The target is the type I-E CRISPR-associated protein Cse2/CasB from Beijerinckiaceae.

Target sequence: MTQLDAPEQTASPEEERGIGFALVNEVRGLLNAERRGDLAELRRLDPDQPQAPAFFRILARVAPEAGVESMRRYAHYLRILALNPDALSNDRLGAVMAAAGLSESRVQRMLTARGESLHDQLRLIARRLANAGNVPWSGFRDLLLTTDEDKVERKRMMIARDYWRALDRQQSQS

Starting binder sequence: SKEFYDFFDKQINKFNKPLTERTLRKLNRLQKIFFEDYKENGLTDQLKAEMSQEIADVIEQDK

Every structure and binding outcome here is a computed prediction, and none has been tested by experiment.

## Mutant 1: L30P and D37E

The thing to know about L30P with D37E is that the pair is predicted to weaken binding greatly. In the starting design, our first incumbent, helix 2 rests L30 on target L124, while D37 forms salt bridges with target R106 and R109. The mutant has no reliable bound structure. Proline tends to break helices and is a plausible cause, but this mutant cannot separate the two replacements.

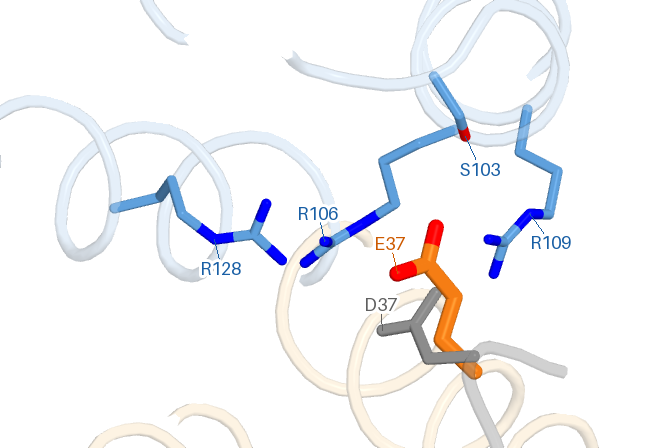
D37E near target R106, R109 and R128, overlaid on the earlier pose, with the old side chain gray, the new one orange and target residues blue. The close-ups each come from a single predicted structure, whose polar contacts are dashed; the text goes by what most predictions agree on, which may be fewer bonds.

## Mutant 2: E40D

Given E40D, the mutant is expected to bind about as well as the incumbent. On helix 2, E40 hydrogen-bonds to target S103 and S105 and pairs with R109. The shorter aspartate loses S103 but keeps the other partners, which may be enough. With no clear gain, E40 stays.

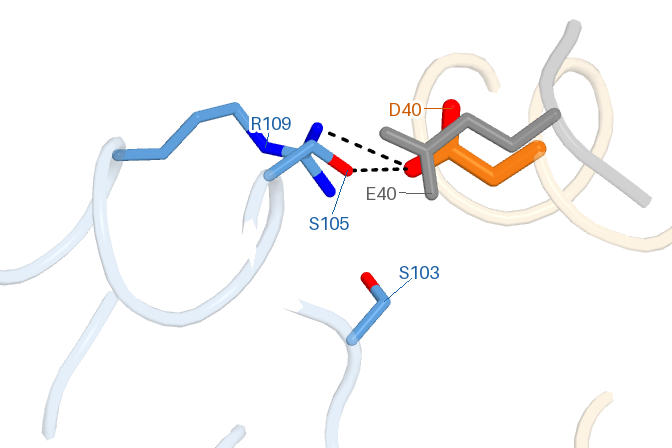
E40D beside target S103, S105 and R109.

## Mutant 3: F35Y

Should F35Y be adopted, the model has the target held more tightly. Neither ring at this helix 2 position makes steady contact with the target, so any benefit is probably indirect. Elsewhere, binder D57 and E60 engage target R44, while binder I33 and E36 lose contacts with R109. This mutant becomes the incumbent.

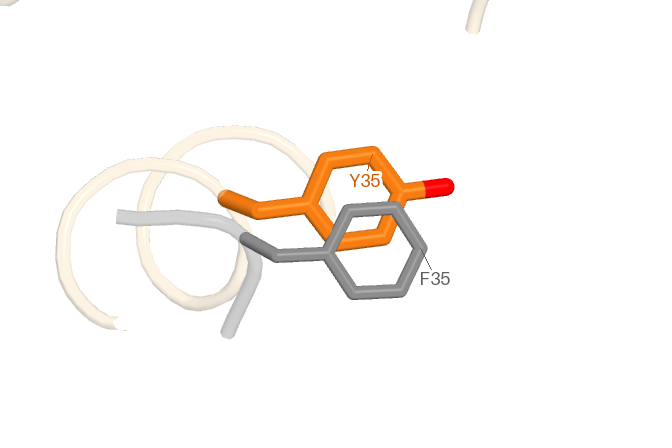
F35Y, with no target residue close enough to draw.

## Mutant 4: Q61R

Once Q61R is made, the predicted interaction is severely undermined. Q61, on helix 3, hydrogen-bonds to the backbone of target R44 and L45 and lies against D46. Arginine keeps the bond to L45 but brings a positive charge close to target R79. Repulsion is a likely reason, and Q61 is retained.

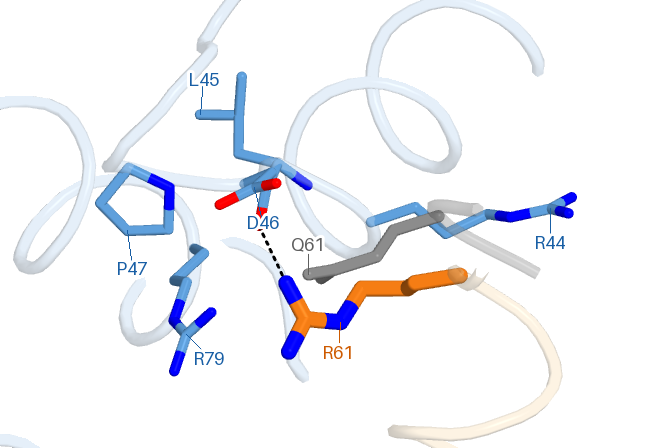
Q61R among target R44, L45, D46 and R79.

## Mutant 5: E50S and E54H

After E50S and E54H, the computed affinity is much lower. Both glutamates sit on helix 3, where E50 forms a salt bridge with target R128 and E54 with R123 and R127. No dependable pose emerges without them. Removing negative charge opposite these arginines probably hurts, though we cannot divide the cost between the replacements, and both are dropped.

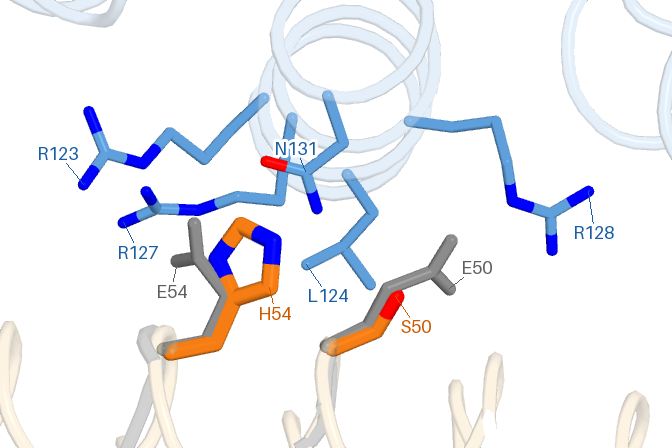
E50S and E54H overlaid on the earlier pose, near target R123, L124, R127 and R128.

## Mutant 6: E54L

The thing to know about E54L is that it sharply weakens the modelled interaction. Leucine still packs against target R123 and L124, as the glutamate does, but cannot form salt bridges with R123 and R127. Binder L30 also loses touch with target L124. Hydrophobic contact appears to be a poor substitute for charge pairing here, so E54 remains.

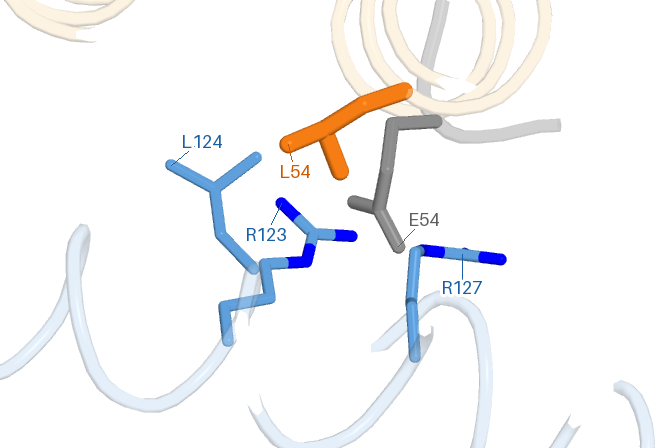
E54L facing target R123, L124 and R127.

## Mutant 7: Q46E

Given Q46E, the mutant is expected to fall short of the incumbent. Q46, on helix 3, lies against target R128. A glutamate might seem a natural partner for that arginine, yet it makes no steady target contact, and binder E40 loses its links to target S103 and R109. Adding a charge does not guarantee a salt bridge, and Q46 stays.

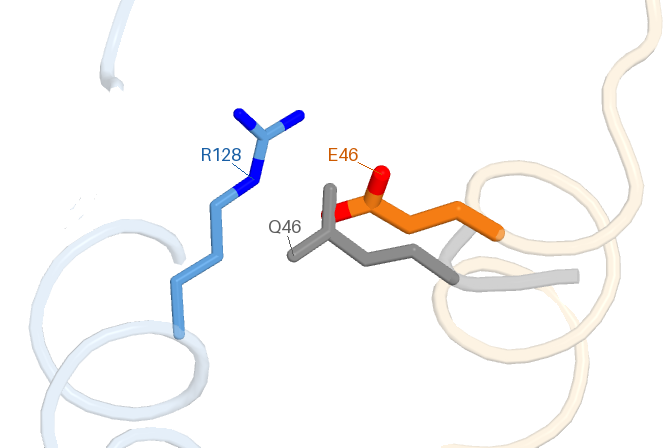
Q46E near target R128.

## Mutant 8: D37Y

Should D37Y be adopted, the target is predicted to be held far more weakly. A bulky, neutral ring replaces the carboxylate that pairs with target R106 and R109, and the model cannot place the binder with confidence. Lost charge, crowding or both could be responsible. The replacement is discarded.

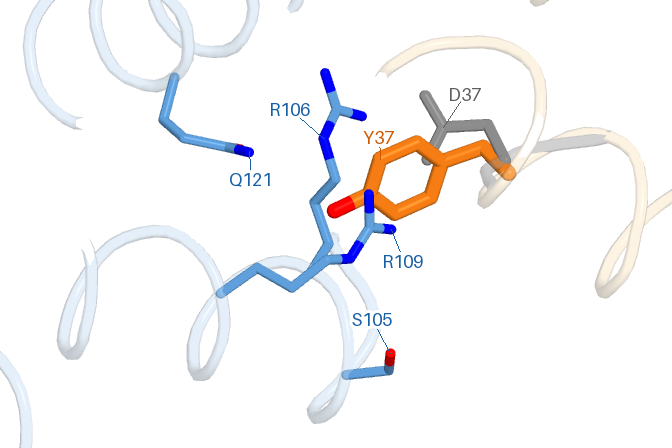
D37Y overlaid on the earlier pose, near target S105, R106, R109 and Q121.

## Mutant 9: E54D

Once E54D is made, the computed interaction is badly undermined. Aspartate keeps the charge, the salt bridge to target R127 and the contact with L124, but it no longer reaches R123. Binder D57 and E60 also lose contacts with target R44. Position 54 seems to need glutamate's length as well as its charge, and the incumbent stands.

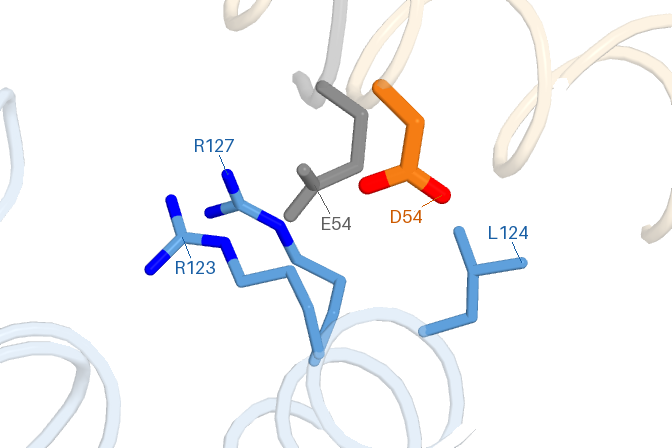
E54D facing target R123, L124 and R127.

## Mutant 10: R29I and E40D

After R29I and E40D, the predicted affinity is about the same. On helix 2, R29 forms a salt bridge with target D120, which isoleucine only grazes. D40 keeps the pairing with target R109 and hydrogen-bonds to S105 instead of S103. Since E40D alone made little difference, the bridge from R29 looks dispensable in this setting. Neither replacement is carried forward.

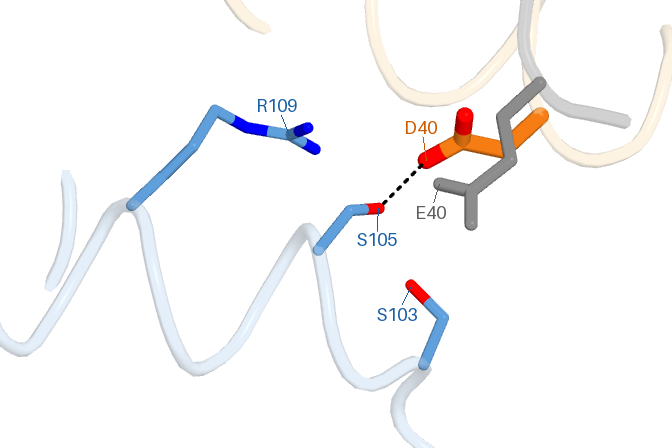
E40D in the double mutant, beside target S103, S105 and R109.

## Mutant 11: E54Y

The thing to know about E54Y is that it greatly weakens predicted binding. Tyrosine lies against target R123 and L124 but gives up the salt bridges to R123 and R127. As with leucine, packing survives and apparently cannot make up for the missing carboxylate. E54 is kept.

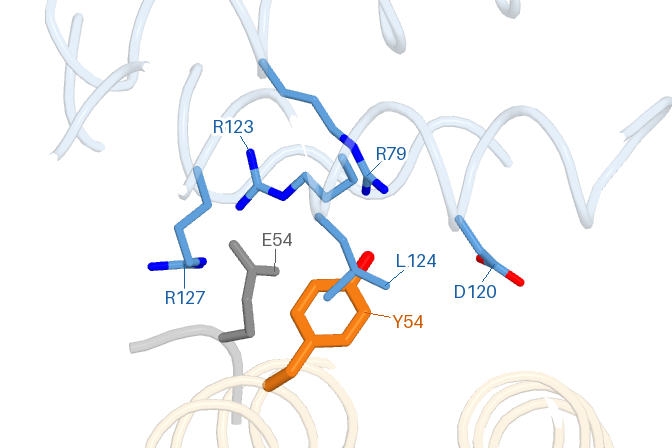
E54Y near target R79, R123, L124 and R127.

## Mutant 12: D37E

Given D37E, the mutant is expected to surpass the incumbent. D37 pairs with target R106 and R109, whereas the longer glutamate packs against R106 and pairs with R106 and R128. Binder Q46 also gains a hydrogen bond to that same R128. Extra reach with the same charge appears to suit this spot, and we have a new incumbent. The result points to proline as the trouble in mutant 1, although that mutant also lacked F35Y.

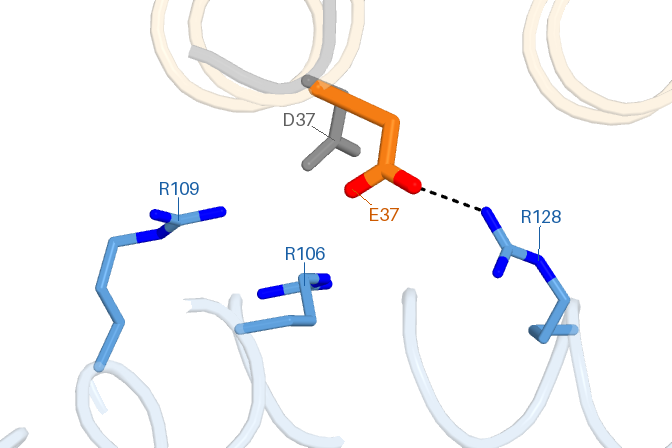
D37E among target R106, R109 and R128.

## Mutant 13: I33M

Should I33M be adopted, the modelled hold on the target becomes much weaker. I33, on helix 2, packs against target D120 and L124. Methionine keeps these contacts and adds Q121, but binder L30, E50 and Q53 lose contacts with target L124, R128 and N131, respectively. The longer, flexible side chain may disturb the fit of its neighbors, so I33 stays.

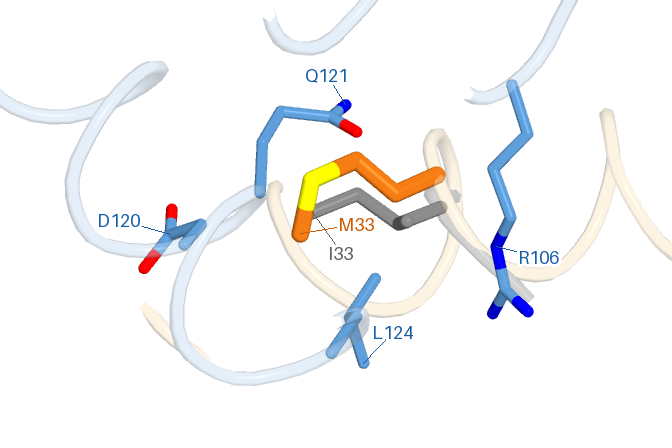
I33M near target D120, Q121 and L124.

## Mutant 14: E50Q

Once E50Q is made, the predicted interaction is heavily undermined. E50 lies against target R127 and R128 and forms a salt bridge with the latter. Glutamine has nearly the same shape without the charge, yet the mutant yields no trustworthy pose. This suggests that the charge itself matters, and E50 is retained.

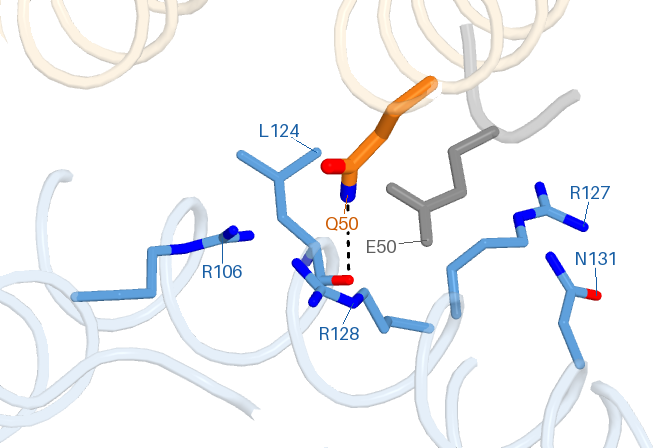
E50Q near target R127, R128 and N131.

## Mutant 15: E36V

After E36V, the computed affinity is essentially unchanged. E36, on helix 2, only brushes target R109, and valine packs against it. This glutamate has no salt bridge to lose, which may explain why it is so much easier to replace than E50 or E54. The incumbent stays as it is.

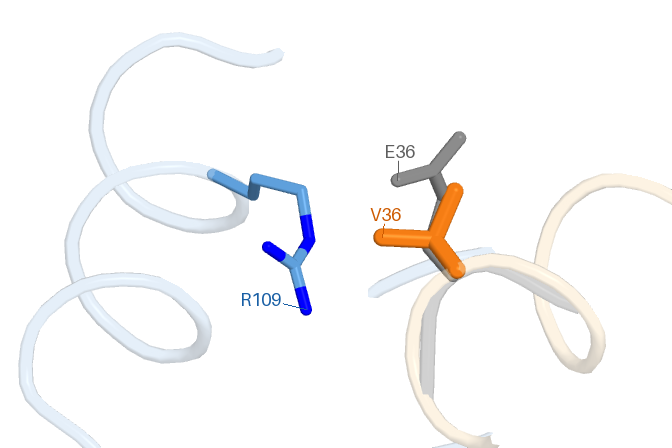
E36V beside target R109.

## Mutant 16: A49L

The thing to know about A49L is that it strengthens the predicted interaction. A49, on helix 3, has no steady target contact, and leucine just reaches target N131. So faint a contact does not readily explain the gain. A49L joins the incumbent.

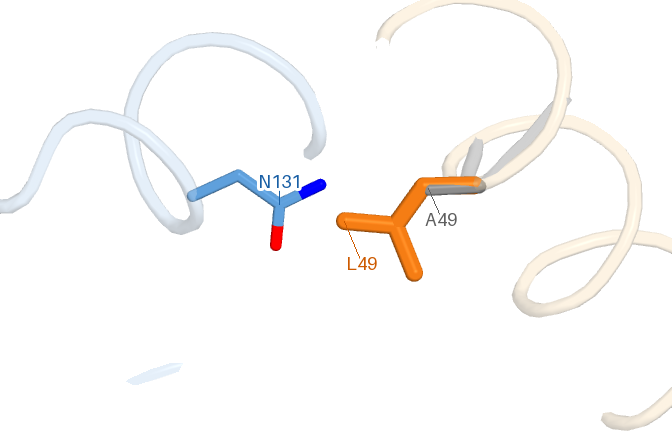
A49L near target N131.

## Mutant 17: K26Y and N41G

Given K26Y and N41G, the mutant is expected to outdo the incumbent. Both positions belong to helix 2. Tyrosine trades the salt bridge between K26 and target D46 for glancing contacts with target R79, D120 and R123, while position 41 has no steady contact before or after. Binder I33 gains contact with target Q121. Removing a positive charge near arginines could help, but neither replacement can be credited alone. Both are carried forward.

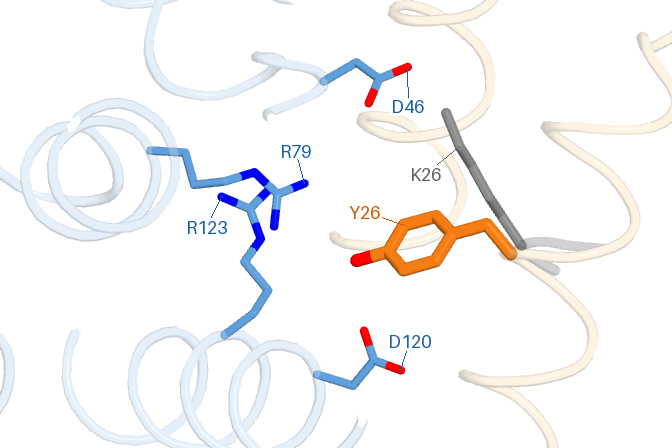
K26Y near target D46, R79, D120 and R123.

## Mutant 18: R29K

Should R29K be adopted, the target is predicted to be held far more loosely. Lysine preserves the salt bridges with target E116 and D120, but the pose shifts. Binder R22 leaves target D46, D48 and Q49 and ends up near the like-charged R44. That shift may account for the loss, though the local contacts do not explain why it happens, especially as isoleucine was tolerated here in an earlier background. R29 stays.

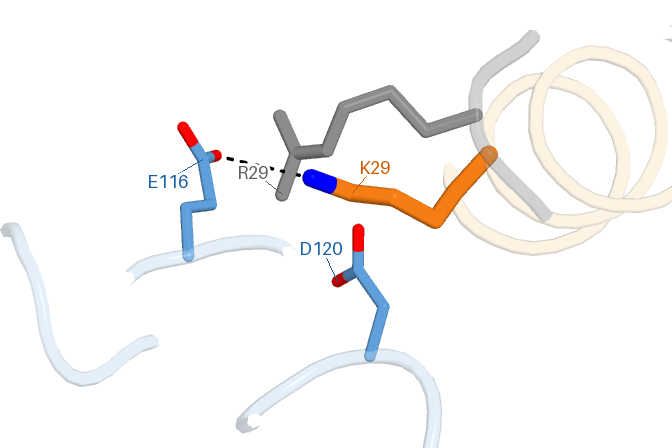
R29K beside target E116 and D120.

## Mutant 19: D57T

After D57T, the modelled affinity is much lower. From helix 3, D57 forms salt bridges with target R43, R44, R123 and R127. Threonine merely packs against R44, and binder E60 loses its own contact with that residue. This cluster of positive charge probably needs an acidic partner, so D57 is kept.

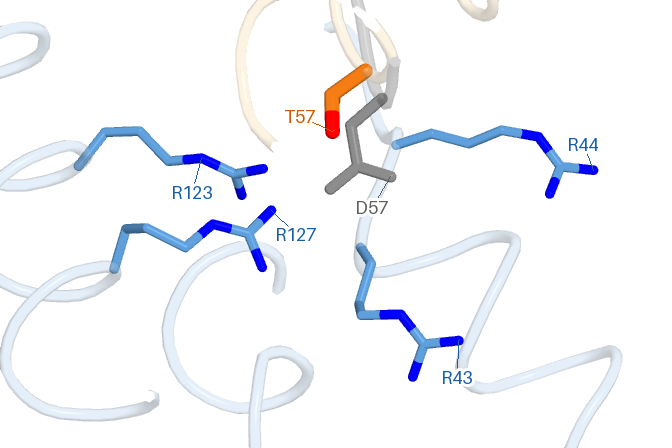
D57T among target R43, R44, R123 and R127.

## The resulting design

The best design carries K26Y, F35Y, D37E, N41G and A49L. It has a confidently modelled interface and is predicted to bind far better than the starting design.

Final binder sequence: SKEFYDFFDKQINKFNKPLTERTLRYLNRLQKIFYEEYKEGGLTDQLKLEMSQEIADVIEQDK

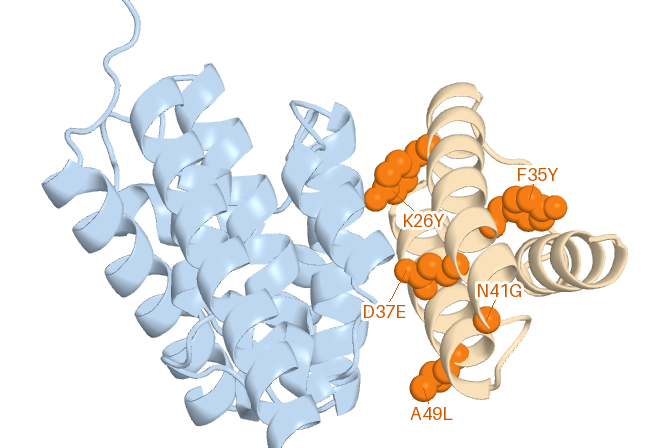
The final complex, with the target pale blue, the binder pale orange and side chains that differ from the start shown as orange spheres.

## What this target wants

The predictions favor a binder that meets the target's arginines with well-placed acidic side chains. On helix 3, E50 pairs with target R128, E54 with R123 and R127, and D57 with R43, R44, R123 and R127. On helix 2, E37 reaches target R106 and R128, and E40 pairs with R109. Glutamate is preferred to aspartate at binder positions 37 and 54, while either serves at 40.

Between these charges, binder L30, I33 and F34 cover target L124, with isoleucine favored over methionine at 33. Binder R22 and R29 face the target's acidic patches at D46/D48 and E116/D120, and neutral glutamines are favored at 46 and 61. Replacements with little direct contact, such as F35Y and A49L, can also improve predicted binding.

The predictions argue against removing the charge at binder positions 37, 50, 54 or 57, placing a positive charge at 61 near target R79, and probably putting proline inside helix 2. Even conservative replacements need checking, since E54D and R29K both keep their charge and are computed to bind far worse.